# Shaping a minibinder against a MarR family regulator

The target is a MarR family transcriptional regulator from Thermotogota.

Target sequence: MKQPFERILREICFMVKVEGRKVLRDFGITPAQFDILQKIYFEGPKRPGELSVLLGVAKSTVTGLVKRLEADGYLTRTPDPADRRAYFLVITRKGEEVIEKVIERRENFIEKITSDLGKEKSSKILDYLKELKGVMERNFSKQ

Starting binder sequence: MMSLKSQRHWFEELKRNIKKPSKKAKRLIKKAERLLKKAEKDPEALEEAFKVLVELYKIAKSQ

Predicted starting complex, target first:
């Protein structure tokens, strides 16, 4: 009999993601466009070729998504100081606000959940989640 | 211009990706720290910090 741990964790993560994505409807941003913004927000500027590899999609797909994001003001190009033919895709303030609003919605959702669970149970779950995260980080960074 | 908040996020990512920094990388890390703190009040420091972060990015990619 398989352990339910992975399934429950995956389902929890999915629900948090879906809740945050509800904000994207208001911006007219597709999931693929959001993936690009999120990569740049958390990992920093990216060259287009890096995005193609990171997202597992063709370079032409990245080019189209990036052009749309640039036109809408979520990304901008910044020349590489050492190589004028190369450029980085950099998130704008408008793009940062999208990420921040998604995060805020996820936080508000979780706050409702922890309120429903009660303070004692929520505190215990948080402590165990911190421990789990620490173990995962040690094993994830070995890769 | 990449915002201060975004540059700080990038800096933390670059530090994680440079596992055993050389003497040059250590100097650049310290320089980025100073420039990012200065950039709270000085827009030219923000531009200078970005250039240092690009140097760190190239070091991280060469590993």

All structures and outcomes here are computed predictions, and none has been confirmed by experiment.

## Binder side chains facing the target's prolines

The binder change Val54 to Asp seems to hurt predicted binding. Val54, in the binder's third helix, rests against the target's Pro81 and Phe88, whereas the Asp candidate cannot be placed on the target with confidence. A likely reason is that a carboxylate must shed water to enter this nonpolar patch and gets little in return. Val54 stays.

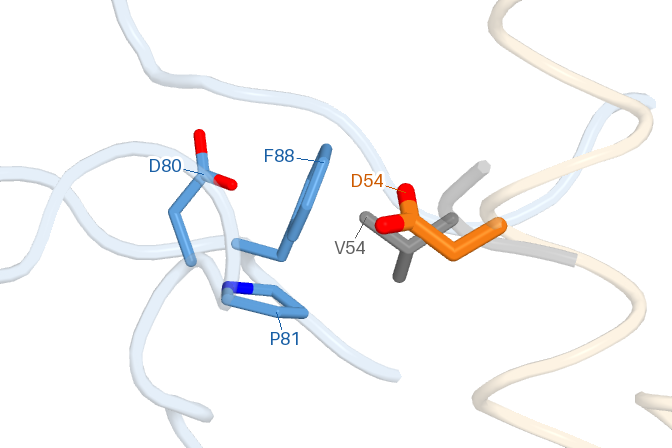
Binder Val54 to Asp beside target Asp80, Pro81 and Phe88, with the old side chain in gray, the new one in orange and target residues in blue. Only one of the repeated predictions is pictured each time, with dashes for its possible hydrogen bonds; only those that persist from model to model count as bonds in the text.

The Trp10 to Ile candidate is predicted to be a worse binder than the working design, which is still the starting sequence. Trp10, in the binder's first helix, lies over Gly44 and Pro45 of a target loop, and with Ile no reliable binding arrangement emerges. Glycine leaves the backbone exposed, and a flat ring probably covers that surface better than a branched aliphatic group. The change is dropped.

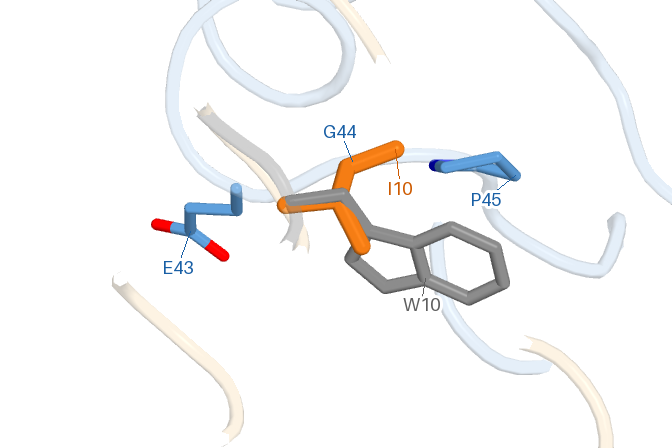
Binder Trp10 to Ile, laid onto the earlier design's pose, with target Glu43, Gly44 and Pro45.

## Around the target's Asp80 and Glu43

With His9 to Asn and Lys58 to Tyr together, the modelled interaction gains strength over the working design. In the binder's first helix, His9 leans on the target's Tyr41, which Asn only grazes. In the third helix, Lys58 forms a salt bridge with the target's Asp80, while Tyr lies against that aspartate and hydrogen bonds to both it and the target's Arg47. A phenol can donate and accept hydrogen bonds, which may suit this mixed-charge site, although the two changes cannot be credited separately. Both are carried forward.

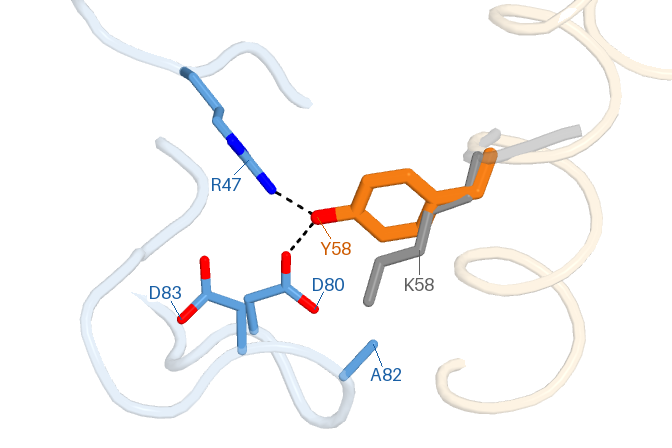
Binder Lys58 to Tyr with target Arg47, Asp80, Ala82 and Asp83.

Glu13 to Tyr: predicted binding improves over the working design. At this position in the binder's first helix, both the old and new side chains sit against the target's Glu43, so the change plausibly helps by removing a negative charge from beside another. The binder's Asn9 also gains a hydrogen bond to the backbone of the target's Tyr41. Tyr13 joins the working design.

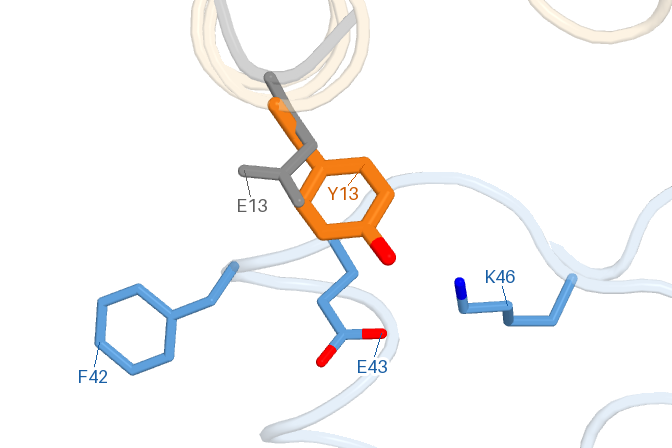
Binder Glu13 to Tyr with target Phe42, Glu43 and Lys46.

Adding Tyr13 to Ser and Ser62 to Ala to the binder is expected to leave binding about the same. Ser13 keeps contact with the target's Glu43 and hydrogen bonds to its backbone, while binder position 62 has no lasting contact in either form. This suggests that being rid of the acid at position 13 matters more than having a ring there. Neither change is kept.

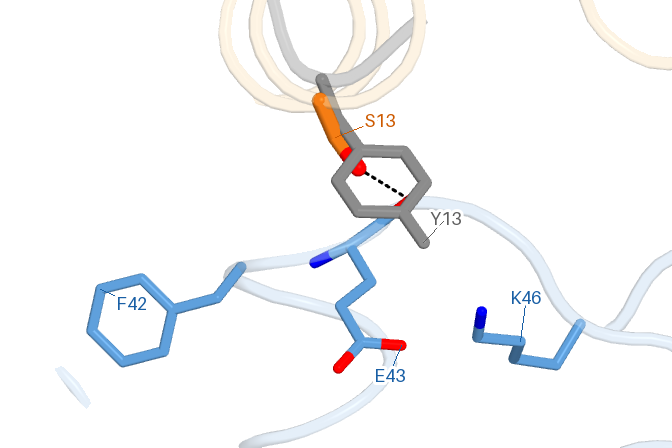
Binder Tyr13 to Ser with target Phe42, Glu43 and Lys46.

## The binder's first helix and adjoining loop

The Lys19 to Pro change seems to do little to predicted binding. Lys19 lies in a binder loop and just brushes the target's Ser141, and Pro makes no persistent contact. So marginal a touch appears dispensable, and the loop seems to accept proline's restricted backbone. The working design keeps Lys19.

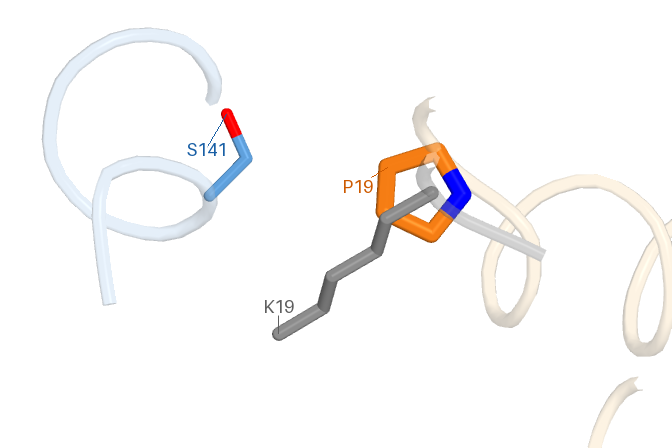
Binder Lys19 to Pro with target Ser141.

Against this target, the Trp10 to His candidate is predicted to be about as good a binder as the working design. His still covers the target's Gly44 and Pro45 and adds a hydrogen bond to the Pro45 backbone. Elsewhere, binder Asn9 and Tyr57 pick up contacts with target Phe42 and Arg47, respectively, while binder Ser6 loses its hydrogen bond to target Glu96 and binder Lys51 leaves target Pro81. A smaller aromatic ring can apparently do the job that Ile cannot. With no clear gain, Trp10 remains.

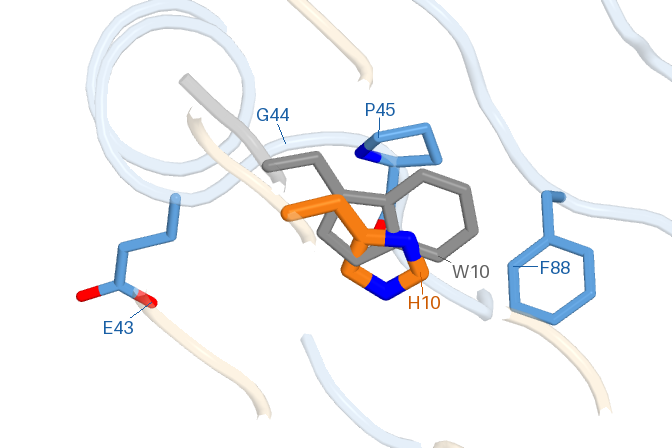
Binder Trp10 to His with target Glu43, Gly44, Pro45 and Phe88.

With Trp10 to Lys, the computed interaction loses a great deal of strength against the working design. The ring over the target's Gly44 and Pro45 is gone, and the binder's placement becomes uncertain. Although the target's Glu43 is nearby, a flexible, positively charged chain appears to be a poor substitute for a flat face. The change is discarded.

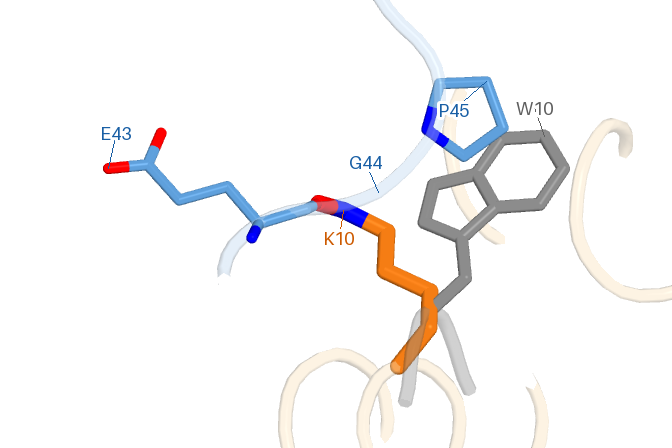
Binder Trp10 to Lys with target Glu43, Gly44 and Pro45.

## Along the binder's third helix

Val54 to Phe: predicted binding deteriorates relative to the working design. Phe retains valine's contacts with the target's Pro81 and Phe88 and also reaches its Pro45, but the binder's Phe50 and Lys51 both come away from Pro81. The larger side chain may prop the helix off the target loop, making a new contact at its neighbours' expense. Val54 is retained.

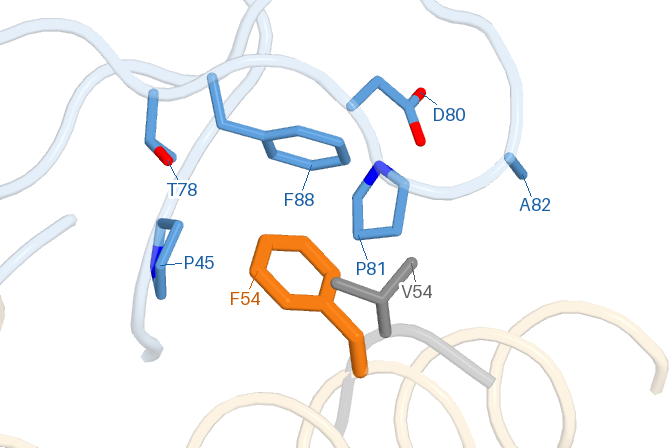
Binder Val54 to Phe with target residues including Pro45, Thr78, Pro81 and Phe88.

Adding Ser62 to Ala alone is expected to make no real difference to binding. Neither side chain engages the target steadily from this spot near the binder's C terminus. The result also supports reading Tyr13 to Ser, its earlier companion, as neutral in its own right. Ser62 stays.

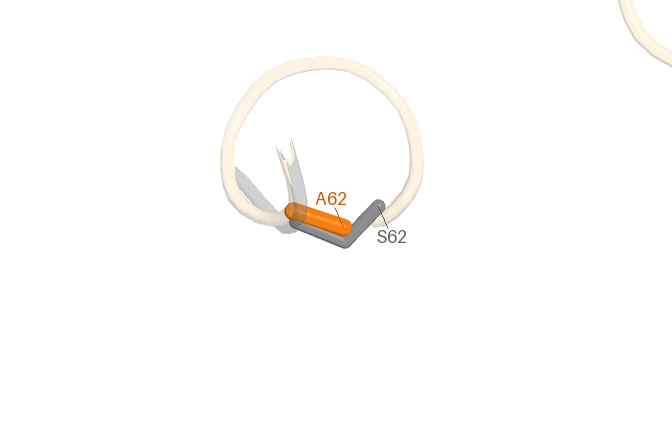
Binder Ser62 to Ala, with no target residue close enough to be drawn.

The Tyr57 to Gly change seems to hurt modelled binding. The binder's Tyr57 hydrogen bonds to the target's Glu50 and nestles against both that residue and the target's Phe88, matching a patch that is partly polar and partly aromatic. Gly keeps none of these contacts, and its flexibility may also loosen the helix. The change is not adopted.

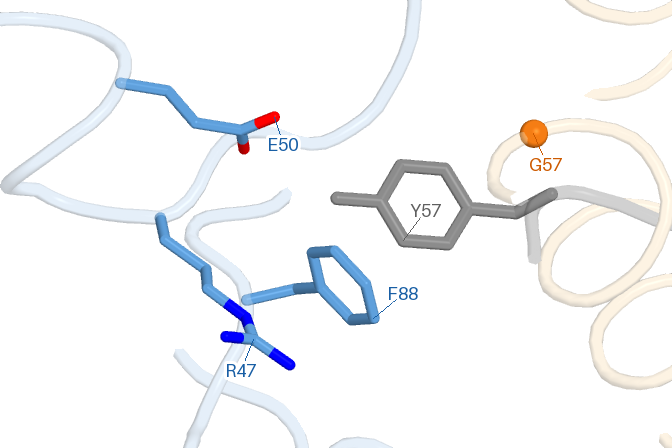
Binder Tyr57 to Gly with target Arg47, Glu50 and Phe88.

## The binder's tyrosines and the target's acidic residues

The candidate combining Tyr13 to Leu with Tyr58 to Ala is predicted to be a worse binder than the working design. Leu13 still meets the target's Glu43, but Ala58 gives up the hydrogen bonds to target Arg47 and Asp80 and the packing against target Asp80 and Ala82. Binder Asn9 also loses its hydrogen bond to the backbone of target Tyr41. Since position 13 tolerates Ser, the loss at 58 is the likelier cause, though this pairing does not isolate it. Both tyrosines stay.

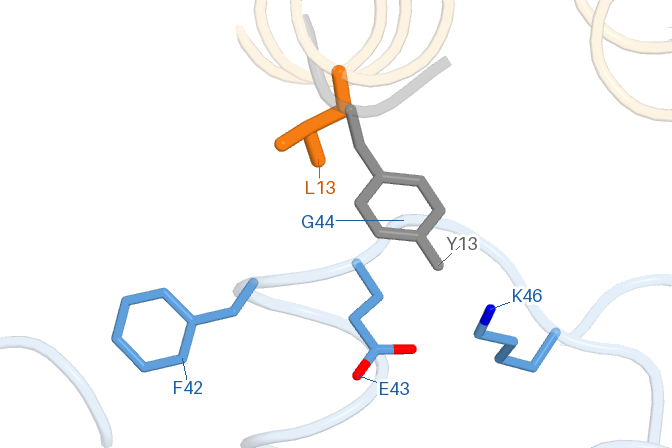
Binder Tyr13 to Leu with target Phe42, Glu43, Gly44 and Lys46.

With Tyr13 to Ser and Lys19 to Pro, the modelled interaction keeps roughly the strength of the working design. Binder Ser13 again touches the target's Glu43 and hydrogen bonds to its backbone, perhaps making up for the missing ring. Pro19 gives up only the faint contact with the target's Ser141. Both behave as they do in earlier candidates, and neither is carried forward.

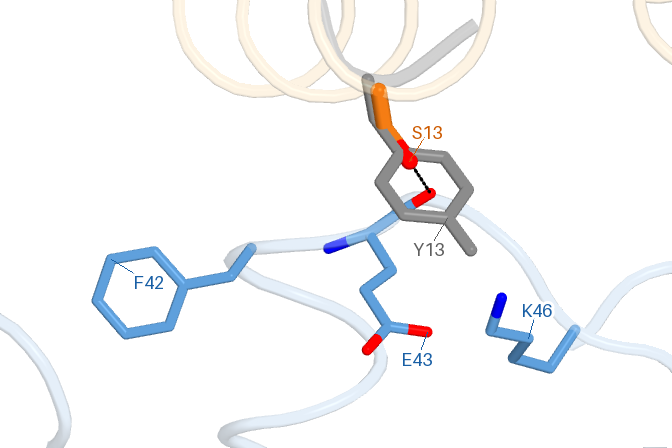
Binder Tyr13 to Ser beside target Phe42, Glu43 and Lys46.

Tyr57 to Val: predicted binding deteriorates sharply relative to the working design. Val holds on to neither Glu50 nor Phe88 of the target, probably because it lacks tyrosine's reach and hydroxyl. The losses also spread, as binder Tyr58 stops packing against target Asp80 and binder Asn9 loses its backbone hydrogen bond to target Tyr41. A beta-branched residue may disturb how the helix sits, but the local contacts do not explain why Val costs more than Gly. Tyr57 is kept.

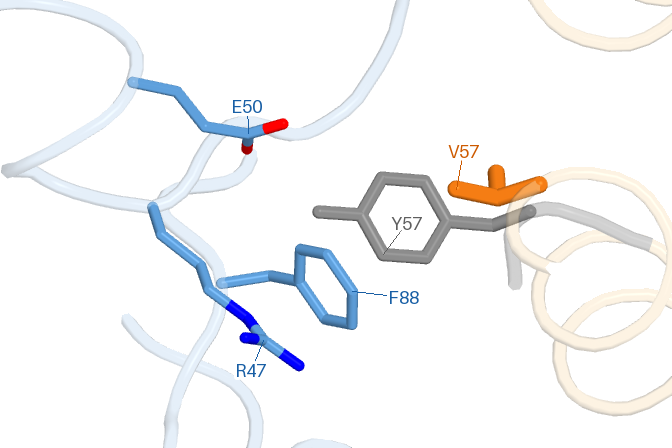
Binder Tyr57 to Val with target Arg47, Glu50 and Phe88.

Introducing Tyr58 to Arg into the binder is expected to make binding weaker. Arg forms a salt bridge with the target's Asp80, as the original Lys does, but brings its positive charge close to the target's Arg47. Tyr hydrogen bonds to both and lies against the target's Asp80 and Ala82. Repulsion and lost packing probably outweigh the salt bridge, and Tyr58 remains.

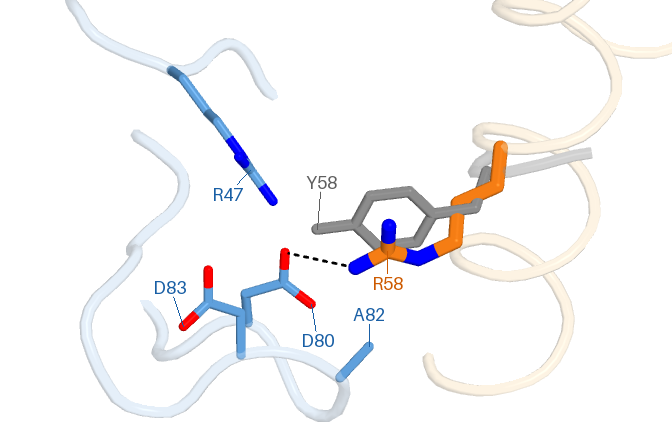
Binder Tyr58 to Arg with target Arg47, Asp80, Ala82 and Asp83.

## The surfaces around the target's Pro81 and Ile91

The Phe50 to Leu change seems to hurt computed binding. From the binder's third helix, Phe50 presses against the target's Thr78 and Pro81, whereas Leu only skims Thr78. Both side chains are hydrophobic, so the ring's reach and breadth are probably what count. The change is set aside.

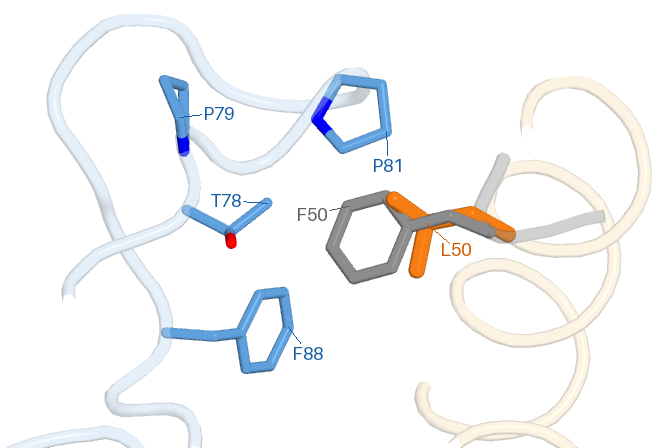
Binder Phe50 to Leu with target Thr78, Pro79, Pro81 and Phe88.

The Val54 to Gly candidate is predicted to bind the target less well than the working design. Without a side chain, binder position 54 loses its hold on the target's Pro81 and Phe88. Taken with the Asp and Phe results, this points to a space best filled by a compact nonpolar group. Val54 stays.

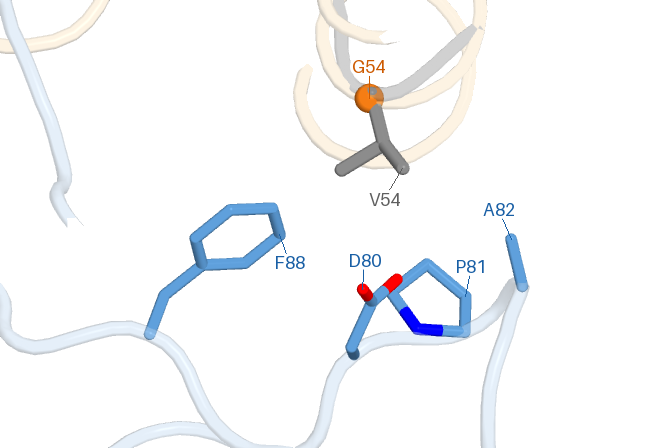
Binder Val54 to Gly with target Asp80, Pro81, Ala82 and Phe88.

With Ser6 to Val, the modelled interaction gains strength over the working design. Ser6, in the binder's first helix, hydrogen bonds to the target's Glu96, while Val fits against the target's Tyr41, Ile91 and Glu96. Binder Asn9 gains contact with target Phe42, and binder Lys5 loses its salt bridge to target Glu100 but also moves clear of the like charge on target Arg93. Burying nonpolar surface is plausibly worth more here than polar pairings that compete with water. Val6 is carried forward.

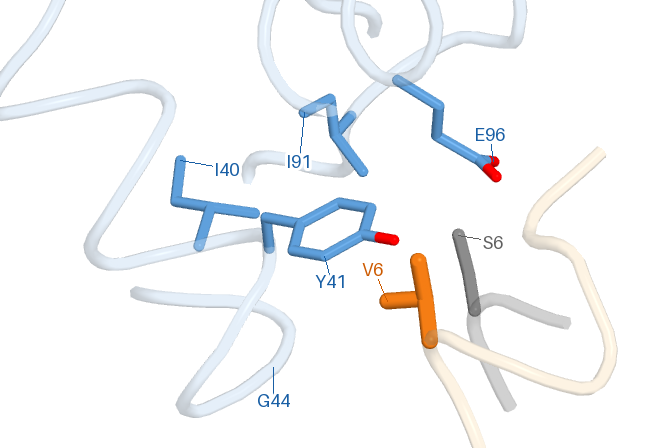
Binder Ser6 to Val with target Ile40, Tyr41, Gly44, Ile91 and Glu96.

## The interface as a whole

The best design overall carries Ser6 to Val, His9 to Asn, Glu13 to Tyr and Lys58 to Tyr. It is predicted to bind far better than the starting binder, and its interface is modelled with confidence.

Final binder sequence: MMSLKVQRNWFEYLKRNIKKPSKKAKRLIKKAERLLKKAEKDPEALEEAFKVLVELYYIAKSQ

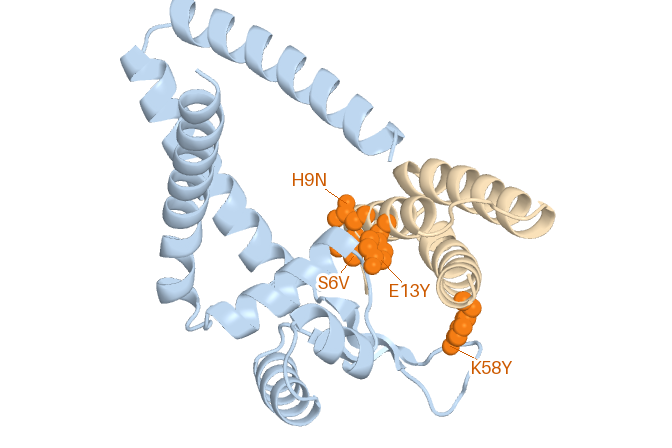
The whole final complex, with the target in pale blue, the binder in pale orange and the side chains that differ from the start as orange spheres.

The binder's first and third helices carry the interface. On the first, the predictions favor a small hydrophobic side chain at position 6, against the target's Tyr41 and Ile91, and a flat ring at position 10, over the target's Gly44 and Pro45. Trp or His serves there, while Ile and especially Lys are best avoided. Binder position 13 appears to prefer an uncharged residue beside the target's Glu43, with Tyr and Ser about equal. Binder Asn9 hydrogen bonds to the target's backbone, though its own contribution is untested.

On the third helix, the predictions favor Phe at position 50, against the target's Thr78 and Pro81, and a valine-sized nonpolar group at 54, where an acid, a bulky ring and an absent side chain all fare worse. They favor Tyr at both 57 and 58, pairing ring contact with hydrogen bonds to the target's Glu50 in the first case and to its Arg47 and Asp80 in the second. They discourage shortening binder Tyr57 or placing a positive charge at 58 beside the target's Arg47, and they are indifferent to the changes tried at binder positions 19 and 62, on the fringe of the site.